User: The target is the antirestriction protein ArdR from Pseudomonas: MGWRSRVSNLDRLLPPGPIRTGNSGMTNLCAALRATANKWRKINQDHRGGIVLIWQGAVYGWKDALRDASHERPGVFAVDETGHIFIASGGDEYNGAKGWVAADLDKQ

The starting nanobody, numbered sequentially along its chain, is: EVQLVESGGGLVQPGRSLTLSCAASGFTVRYEVMGWYRQAPGKQRELVAAIITELTIYADSVKGRFTISRDNAKNSIYLQMNSLRPEDTALYYCAIPKELSLSRSRSDEENYWGQGTQVTVSS

Predicted complex (target, then binder):
């Protein structure tokens, strides 16, 4: 069960560079995140529900619920099965994030 | 103790510009999701702009006119407001959203807020 919240090779990834998002960039980012998560779920049909974890545009893991933000670095995206998007916020790279914050503000 | 202090509001004519500032203490803005909200008299607060790590988002009503930015060295965020219109008149707040429950609903009272800075756009 440890593999649900672990991505064995992600530790070797460089920290993300800035994402250029201008005035319309978040709408495009949300669409890309949902598409990325949907592609991953089509291949991983035994991982129903929960959240798909995305860093720098790539899936690195999955959790069965929106939990344990402190296990993730600030700036990680989480996408649930209905397309809601969250970002890990607060804390730092060493201690992990303080919490999950809704990032799909286009649906608010 | 978390504190947010907004400044830079004022009375301006339509079409002019203002820059709002939000100085933060008690936490590091670099790692937080932060936003600018506004509240006109008799209306609910609405999100104007947010900054999420290096990403920015905007309400449709301000896209192309407003720009949010962050200065990690000054532990501050800013809102550059161009082409101001009378409907932009409001008390502007910077804020940190609290950790979100699994529900998509959030109470504004659970966010950390500053005192606000008044922007009035009038002839």
């Amino acid at each position: 069960m440890g593999w649900r919240s672990r991505v064995s090779n992600l530790d070797r990834l460089l920290p993300p560079g800035p994402i250029r998002t201008g005035n319309s960039g978040m709408t495009n980012l949300c669409a890309a995140l949902r598409a990325t998560a949907n592609k991953w779920r089509k291949i991983n049909q035994d991982h129903r529900g929960g959240i798909v974890l995305i860093w720098q545009g790539a899936v690195y893991g999955w959790k069965d619920a929106l939990r344990d933000a402190s296990h993730e670095r600030p700036g990680v995206f989480a996408v649930d099965e209905t397309g809601h998007i969250f970002i890990a916020s607060g804390g730092d790279e060493y201690n992990g994030a303080k919490g999950w914050v809704a990032a799909d503000l286009d649906k608010q | 103790e978390v504190q947010l202090v907004e400044s830079g509001g004022g009375l301006v004519q339509p079409g002019r510009s203002l820059t709002l500032s939000c100085a933060a203490s008690g936490f590091t803005v670099r790692y937080e999701v932060m936003g600018w909200y506004r509240q006109a008299p008799g209306k609910q607060r609405e999100l104007v702009a947010a900054i999420i790590t290096e990403l920015t988002i905007y309400a449709d009503s301000v896209k192309g006119r407003f720009t949010i930015s962050r200065d990690n060295a000054k532990n501050s965020i800013y809102l550059q407001m161009n082409s101001l219109r009378p409907e932009d008149t409001a008390l502007y707040y910077c804020a940190i959203p609290k950790e979100l429950s699994l529900s998509r609903s959030r109470s504004d009272e659970e966010n950390y807020w500053g005192q606000g800075t008044q922007v009035t756009v009038s002839s």

Expert: All structures and outcomes here are computed predictions, with no experimental check behind them.

User: Is binding to the target preserved in the p.Thr56Ile variant?

Expert: Preserved and improved, in the prediction. In the binder's CDR2, Thr56 only grazes target Thr21, Gly22 and Met26. With isoleucine, the nanobody shifts and this side chain rests against target Gly17 and Pro18, although binder Tyr31 loses its hydrogen bond to target Glu93. A nonpolar side chain plausibly suits the proline ring. This becomes the running best.

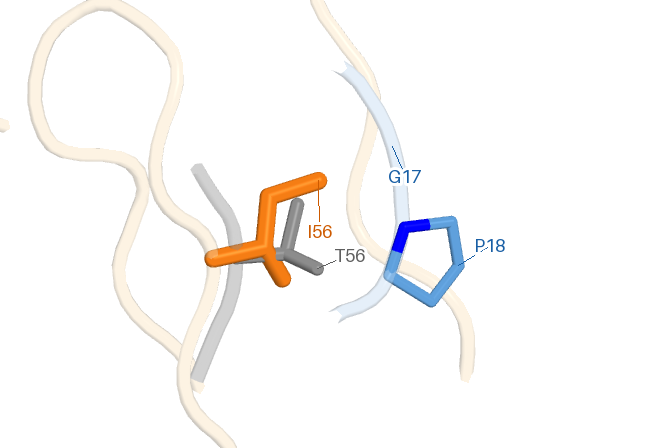
The p.Thr56Ile site, with the old binder laid onto the new pose, shows the old side chain in gray, the new in orange, and target Gly17 and Pro18 in blue. Each close-up shows one of several predicted models, with close polar atoms joined by dashes; the text goes by what most predictions agree on, which may be fewer bonds.

User: Does p.Glu32Ser leave the target bound more firmly than the running best does?

Expert: No, about as firmly, as modelled. Glu32 in CDR1 brushes target Ser89, Gly90 and Lys98, and serine brushes the first two. Packing of binder Ile56 on target Pro18 and binder Lys63 on target Gly22 disappears at little apparent cost. The mutation isn't kept.

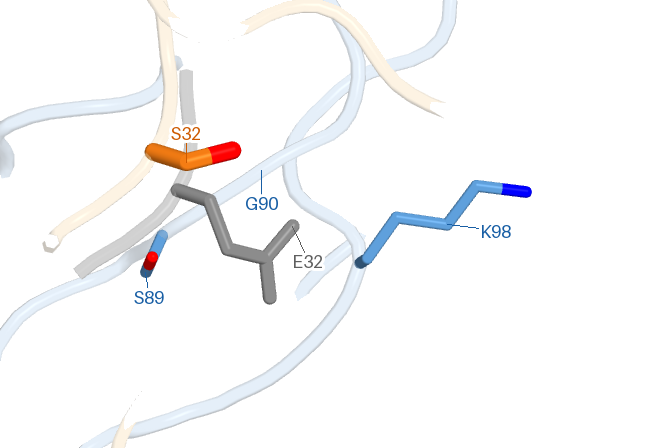
The p.Glu32Ser site beside target Ser89, Gly90 and Lys98.

User: Does p.Glu32Gln help or hurt?

Expert: Neither, by prediction. Unlike the loosely touching glutamate, the neutral amide hydrogen-bonds to target Ser89 and lies against Gly90. These added contacts bring no clear benefit, so Glu32 stays.

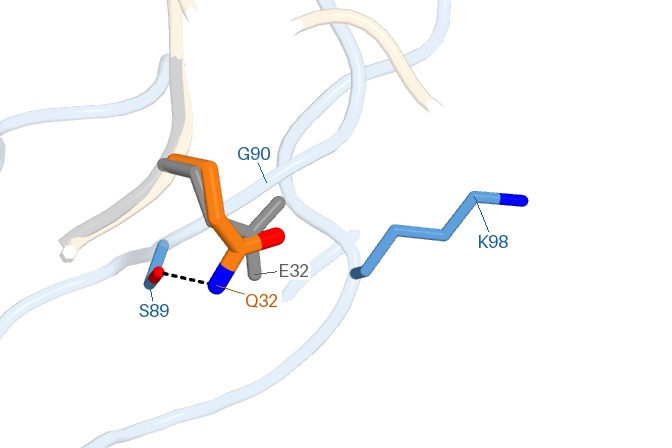
The p.Glu32Gln site with target Ser89, Gly90 and Lys98.

User: Does p.Ile56Val/p.Ser101Ala lose or gain affinity relative to the running best?

Expert: It loses predicted affinity. Valine shortens the side chain that meets target Gly17 and Pro18, while alanine removes a hydroxyl from a CDR3 residue that scarcely reaches target Asp104. The variant has no reliable modelled placement, and neither mutation can be blamed alone.

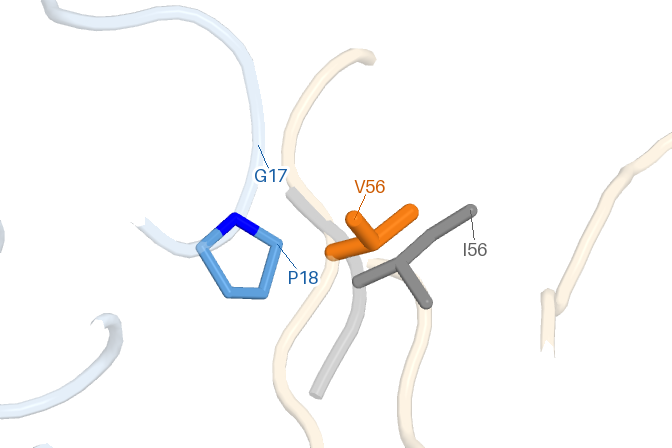
The p.Ile56Val site near target Gly17 and Pro18.

User: How's binding affected by p.Leu100Arg?

Expert: Very negatively, in the prediction. Leu100 in CDR3 lies against target Leu105 and forms backbone-to-backbone hydrogen bonds with target Ala102 and Asp104. A long, charged arginine may disturb that close pairing, though its own contacts are uncertain.

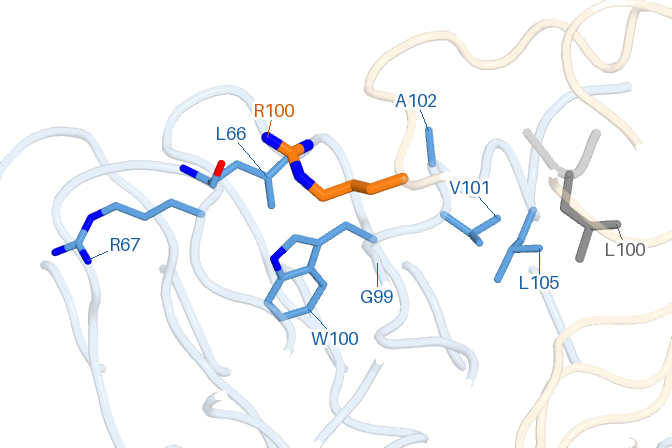
The p.Leu100Arg variant laid onto the earlier pose, near target residues including Val101, Ala102 and Leu105.

User: Briefly: p.Leu100His and binding?

Expert: It greatly impairs predicted binding. No dependable arrangement emerges, but histidine's polar ring is probably a poor substitute for leucine's hydrophobic contact with target Leu105.

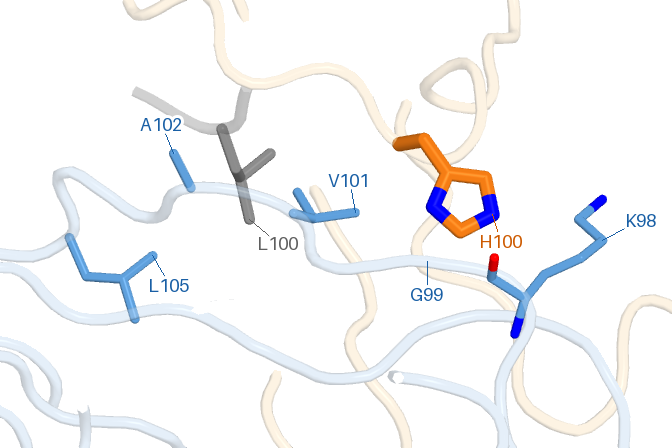
The p.Leu100His variant laid onto the earlier pose, with target Lys98, Gly99, Val101, Ala102 and Leu105.

User: Is binding preserved in the p.Tyr31Ser variant?

Expert: No, it's predicted to fall sharply. Tyr31 in CDR1 covers target Pro74 and the Gly90 to Glu93 loop, with a backbone hydrogen bond to Gly90. Serine offers a hydroxyl but no ring, so it presumably cannot cover that surface. Where this variant sits is unclear.

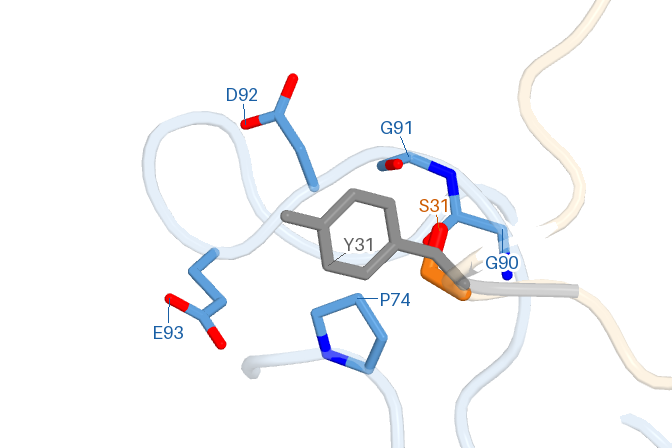
The p.Tyr31Ser variant laid onto the earlier pose, beside target Pro74 and Gly90 to Glu93.

User: Does p.Tyr31Gln/p.Ile56Val hold the target more firmly than the running best?

Expert: No, far less firmly, as modelled. Flexible, polar glutamine replaces the ring against target Pro74 and the adjacent loop, and valine trims the side chain by target Pro18. Both patches may suffer, but the new contacts can't be established.

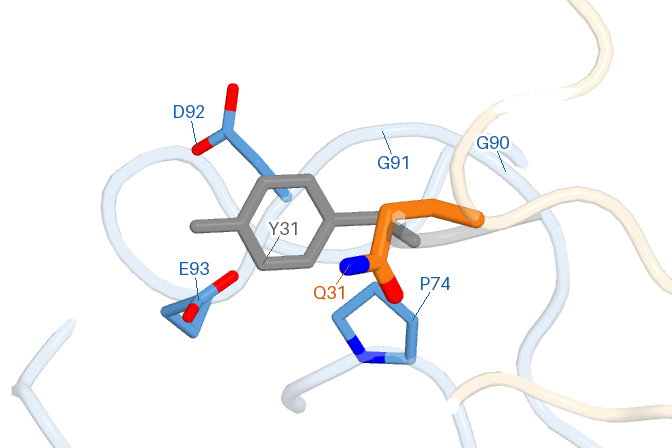
The p.Tyr31Gln site with target Pro74 and Gly90 to Glu93.

User: Does p.Tyr31Pro/p.Ile52Leu help or hurt?

Expert: It hurts predicted binding severely. Proline removes the aromatic ring and constrains a backbone that bonds to target Gly90. Leucine changes the branching of a CDR2 side chain resting on target Ile87. The complex is uncertain, and the two effects can't be separated.

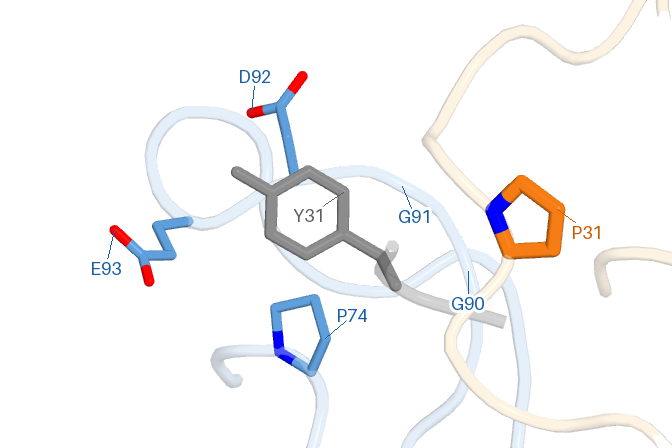
The p.Tyr31Pro site, with the variant laid onto the earlier pose, beside target Pro74 and Gly90 to Glu93.

User: Does p.Leu100Gly lose or gain affinity?

Expert: It loses computed affinity, though less than with arginine or histidine. Glycine has no side chain for target Leu105 and may loosen the backbone pairing. Its placement is unreliable, but perhaps a gap here costs less than a bulky polar group.

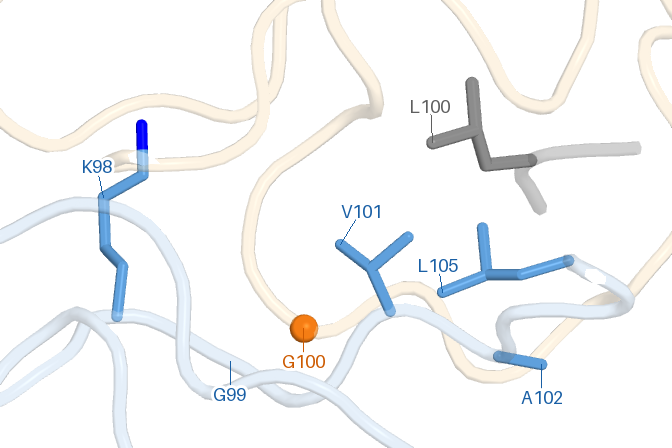
The p.Leu100Gly variant laid onto the earlier pose, near target Lys98, Gly99, Val101, Ala102 and Leu105.

User: How's binding affected by p.Glu99Gly?

Expert: Negatively, by a large predicted margin. Glu99 in CDR3 leans on target Ala102. The variant finds no convincing position, possibly because glycine both removes that packing and adds flexibility next to binder Leu100.

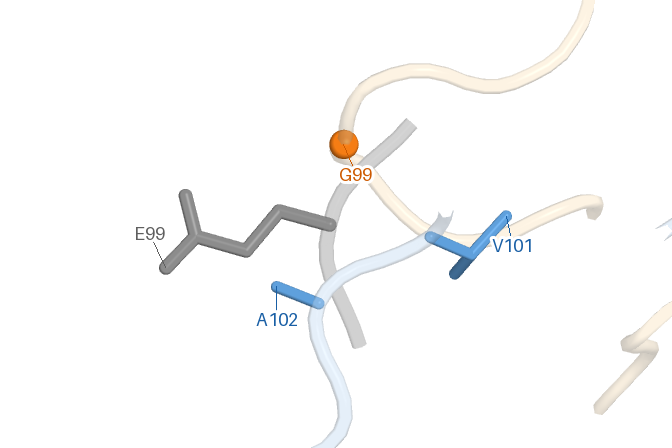
The p.Glu99Gly site beside target Val101 and Ala102.

User: Briefly: p.Ile56Gly/p.Arg106His and binding?

Expert: It impairs modelled binding. Glycine removes the side chain against target Gly17 and Pro18. Arg106 in CDR3 forms a salt bridge with target Asp104 but sits near positively charged target Lys107, so mostly neutral histidine could remove both attraction and repulsion. The new contacts are too uncertain to say.

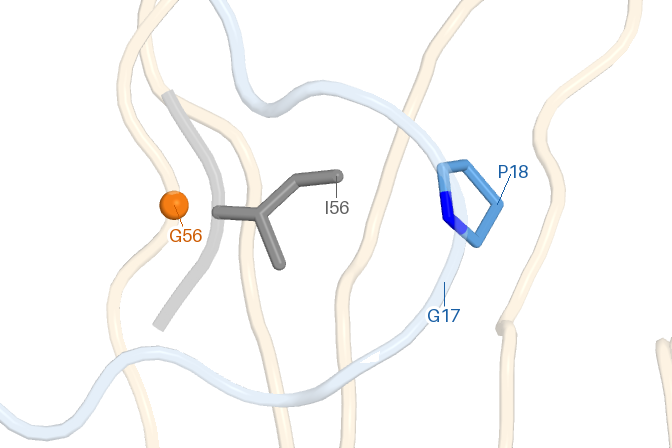
The p.Ile56Gly site near target Gly17 and Pro18.

User: Is binding preserved in p.Thr53Leu/p.Ile56Thr?

Expert: No, it's predicted to drop. Leu53 in CDR2 only skims target Pro74 and Gly75, as threonine does. Restoring Thr56 trades packing on target Gly17 and Pro18 for glancing contact with Thr21, Gly22 and Met26. The nanobody shifts: its Ile52 gains packing on target Ser89, while its Tyr31 and Glu99 lose theirs on target Glu93 and Ala102, respectively. This fits the earlier preference for Ile56, though Leu53 may contribute.

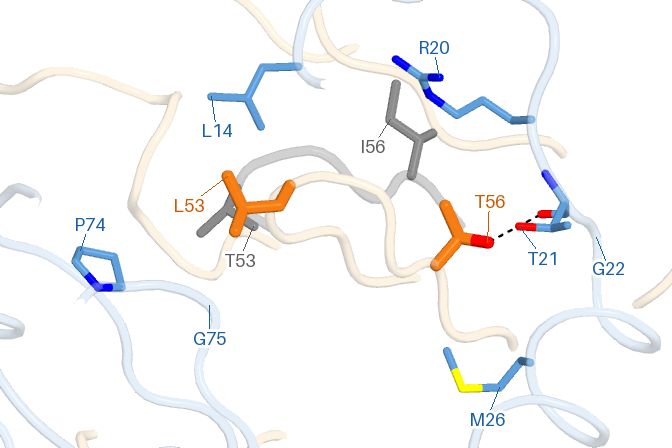
The p.Thr53Leu/p.Ile56Thr sites, with target residues including Thr21, Gly22, Met26, Pro74 and Gly75.

User: Does p.Tyr31Phe/p.Leu102Phe leave the target bound more firmly?

Expert: Yes, far more firmly, in the prediction. Phe31 keeps tyrosine's packing and the backbone bond to target Gly90, suggesting the hydroxyl is dispensable. In CDR3, Leu102 only grazes target Asn23, Asp104, Leu105 and Lys107, whereas Phe102 settles against Leu105 and Gln108. Binder Ile56 now meets target Ile19, and binder Tyr58 and Asp60 gain backbone hydrogen bonds to target Gln108. The broader ring at 102 may fill its site better, but neither mutation is tested alone. Both join Ile56 in the running best.

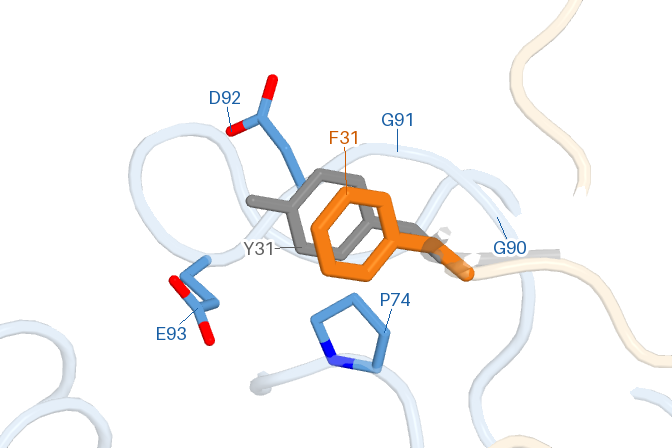
The p.Tyr31Phe site against target Pro74 and Gly90 to Glu93.

User: Does p.Ala59Gln help or hurt?

Expert: Neither, as computed. Ala59 in CDR2 lightly touches target Asn23 and Gln108, and glutamine makes no lasting contact. Binder Ser101 gains a hydrogen bond to the backbone of target Asp104, while binder Ile56 loses its packing on target Ile19 and binder Lys98 its backbone bond to target Ala102. These changes may offset one another, and Ala59 stays.

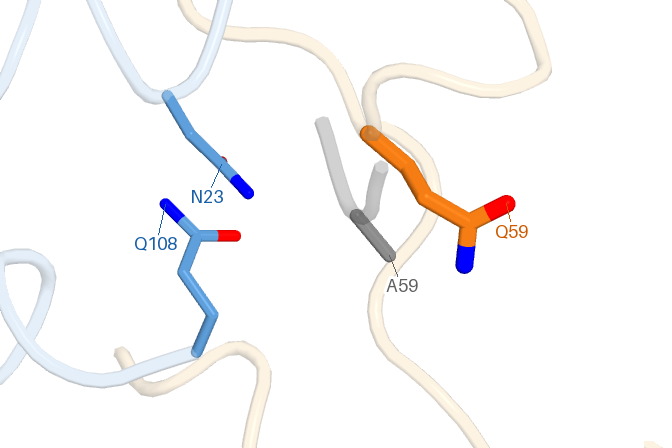
The p.Ala59Gln site near target Asn23 and Gln108.

User: Does p.Ile56Trp/p.Ser101His lose or gain affinity?

Expert: It's expected to lose affinity. Trp56 gives up isoleucine's packing on target Ile19 and merely brushes Arg20, perhaps because it is too bulky. His101 stays peripheral, like serine, skimming target Asp104 and now Leu105. Binder Tyr58 gains a backbone-to-backbone bond with target Asn23 but loses its bond to Gln108. Either mutation could be responsible.

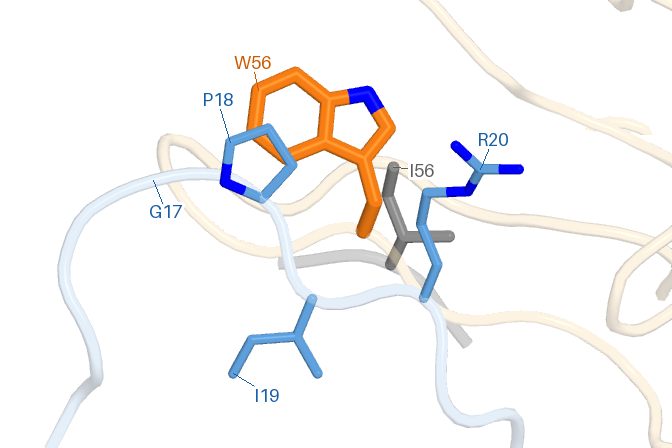
The p.Ile56Trp site with target Gly17, Pro18, Ile19 and Arg20.

User: Which design is best overall, and what does this target want from a binder?

Expert: The best is p.Tyr31Phe/p.Thr56Ile/p.Leu102Phe, predicted to bind far better than the start, with moderate confidence in its interface: EVQLVESGGGLVQPGRSLTLSCAASGFTVRFEVMGWYRQAPGKQRELVAAIITELIIYADSVKGRFTISRDNAKNSIYLQMNSLRPEDTALYYCAIPKELSFSRSRSDEENYWGQGTQVTVSS

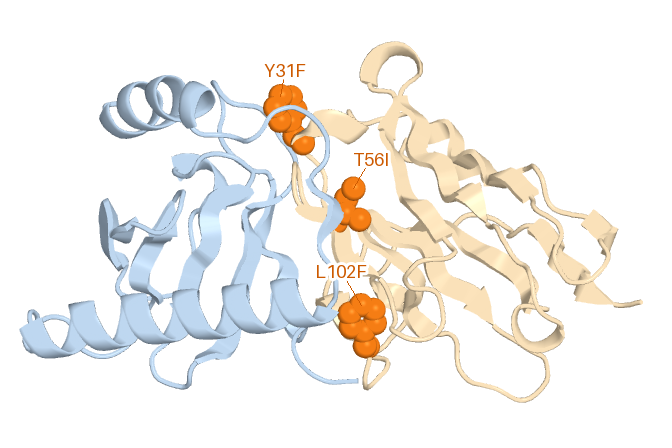
The whole final complex, with the target pale blue, the binder pale orange and the side chains that differ from the start as orange spheres.

The predictions favor an aromatic ring at binder position 31, against target Pro74 and Gly90 to Glu93, and isoleucine at 56, by target Gly17 to Ile19. In CDR3, they favor Glu99 and Leu100, in a stretch whose backbone pairs with target Ala102 and Asp104. Phe102, against target Leu105 and Gln108, is favored in combination with Phe31. Binder Val33, Ile52 and Ile57 add hydrophobic packing, and Tyr58 and Asp60 add hydrogen bonds, though none is varied alone.

The substitutions tried at binder positions 32 and 59 make little difference. The predictions disfavor losing the ring at 31, bulky polar residues at 100 and glycine at 99 or 100. Mostly on the evidence of paired mutations, they also argue against shrinking or greatly enlarging Ile56.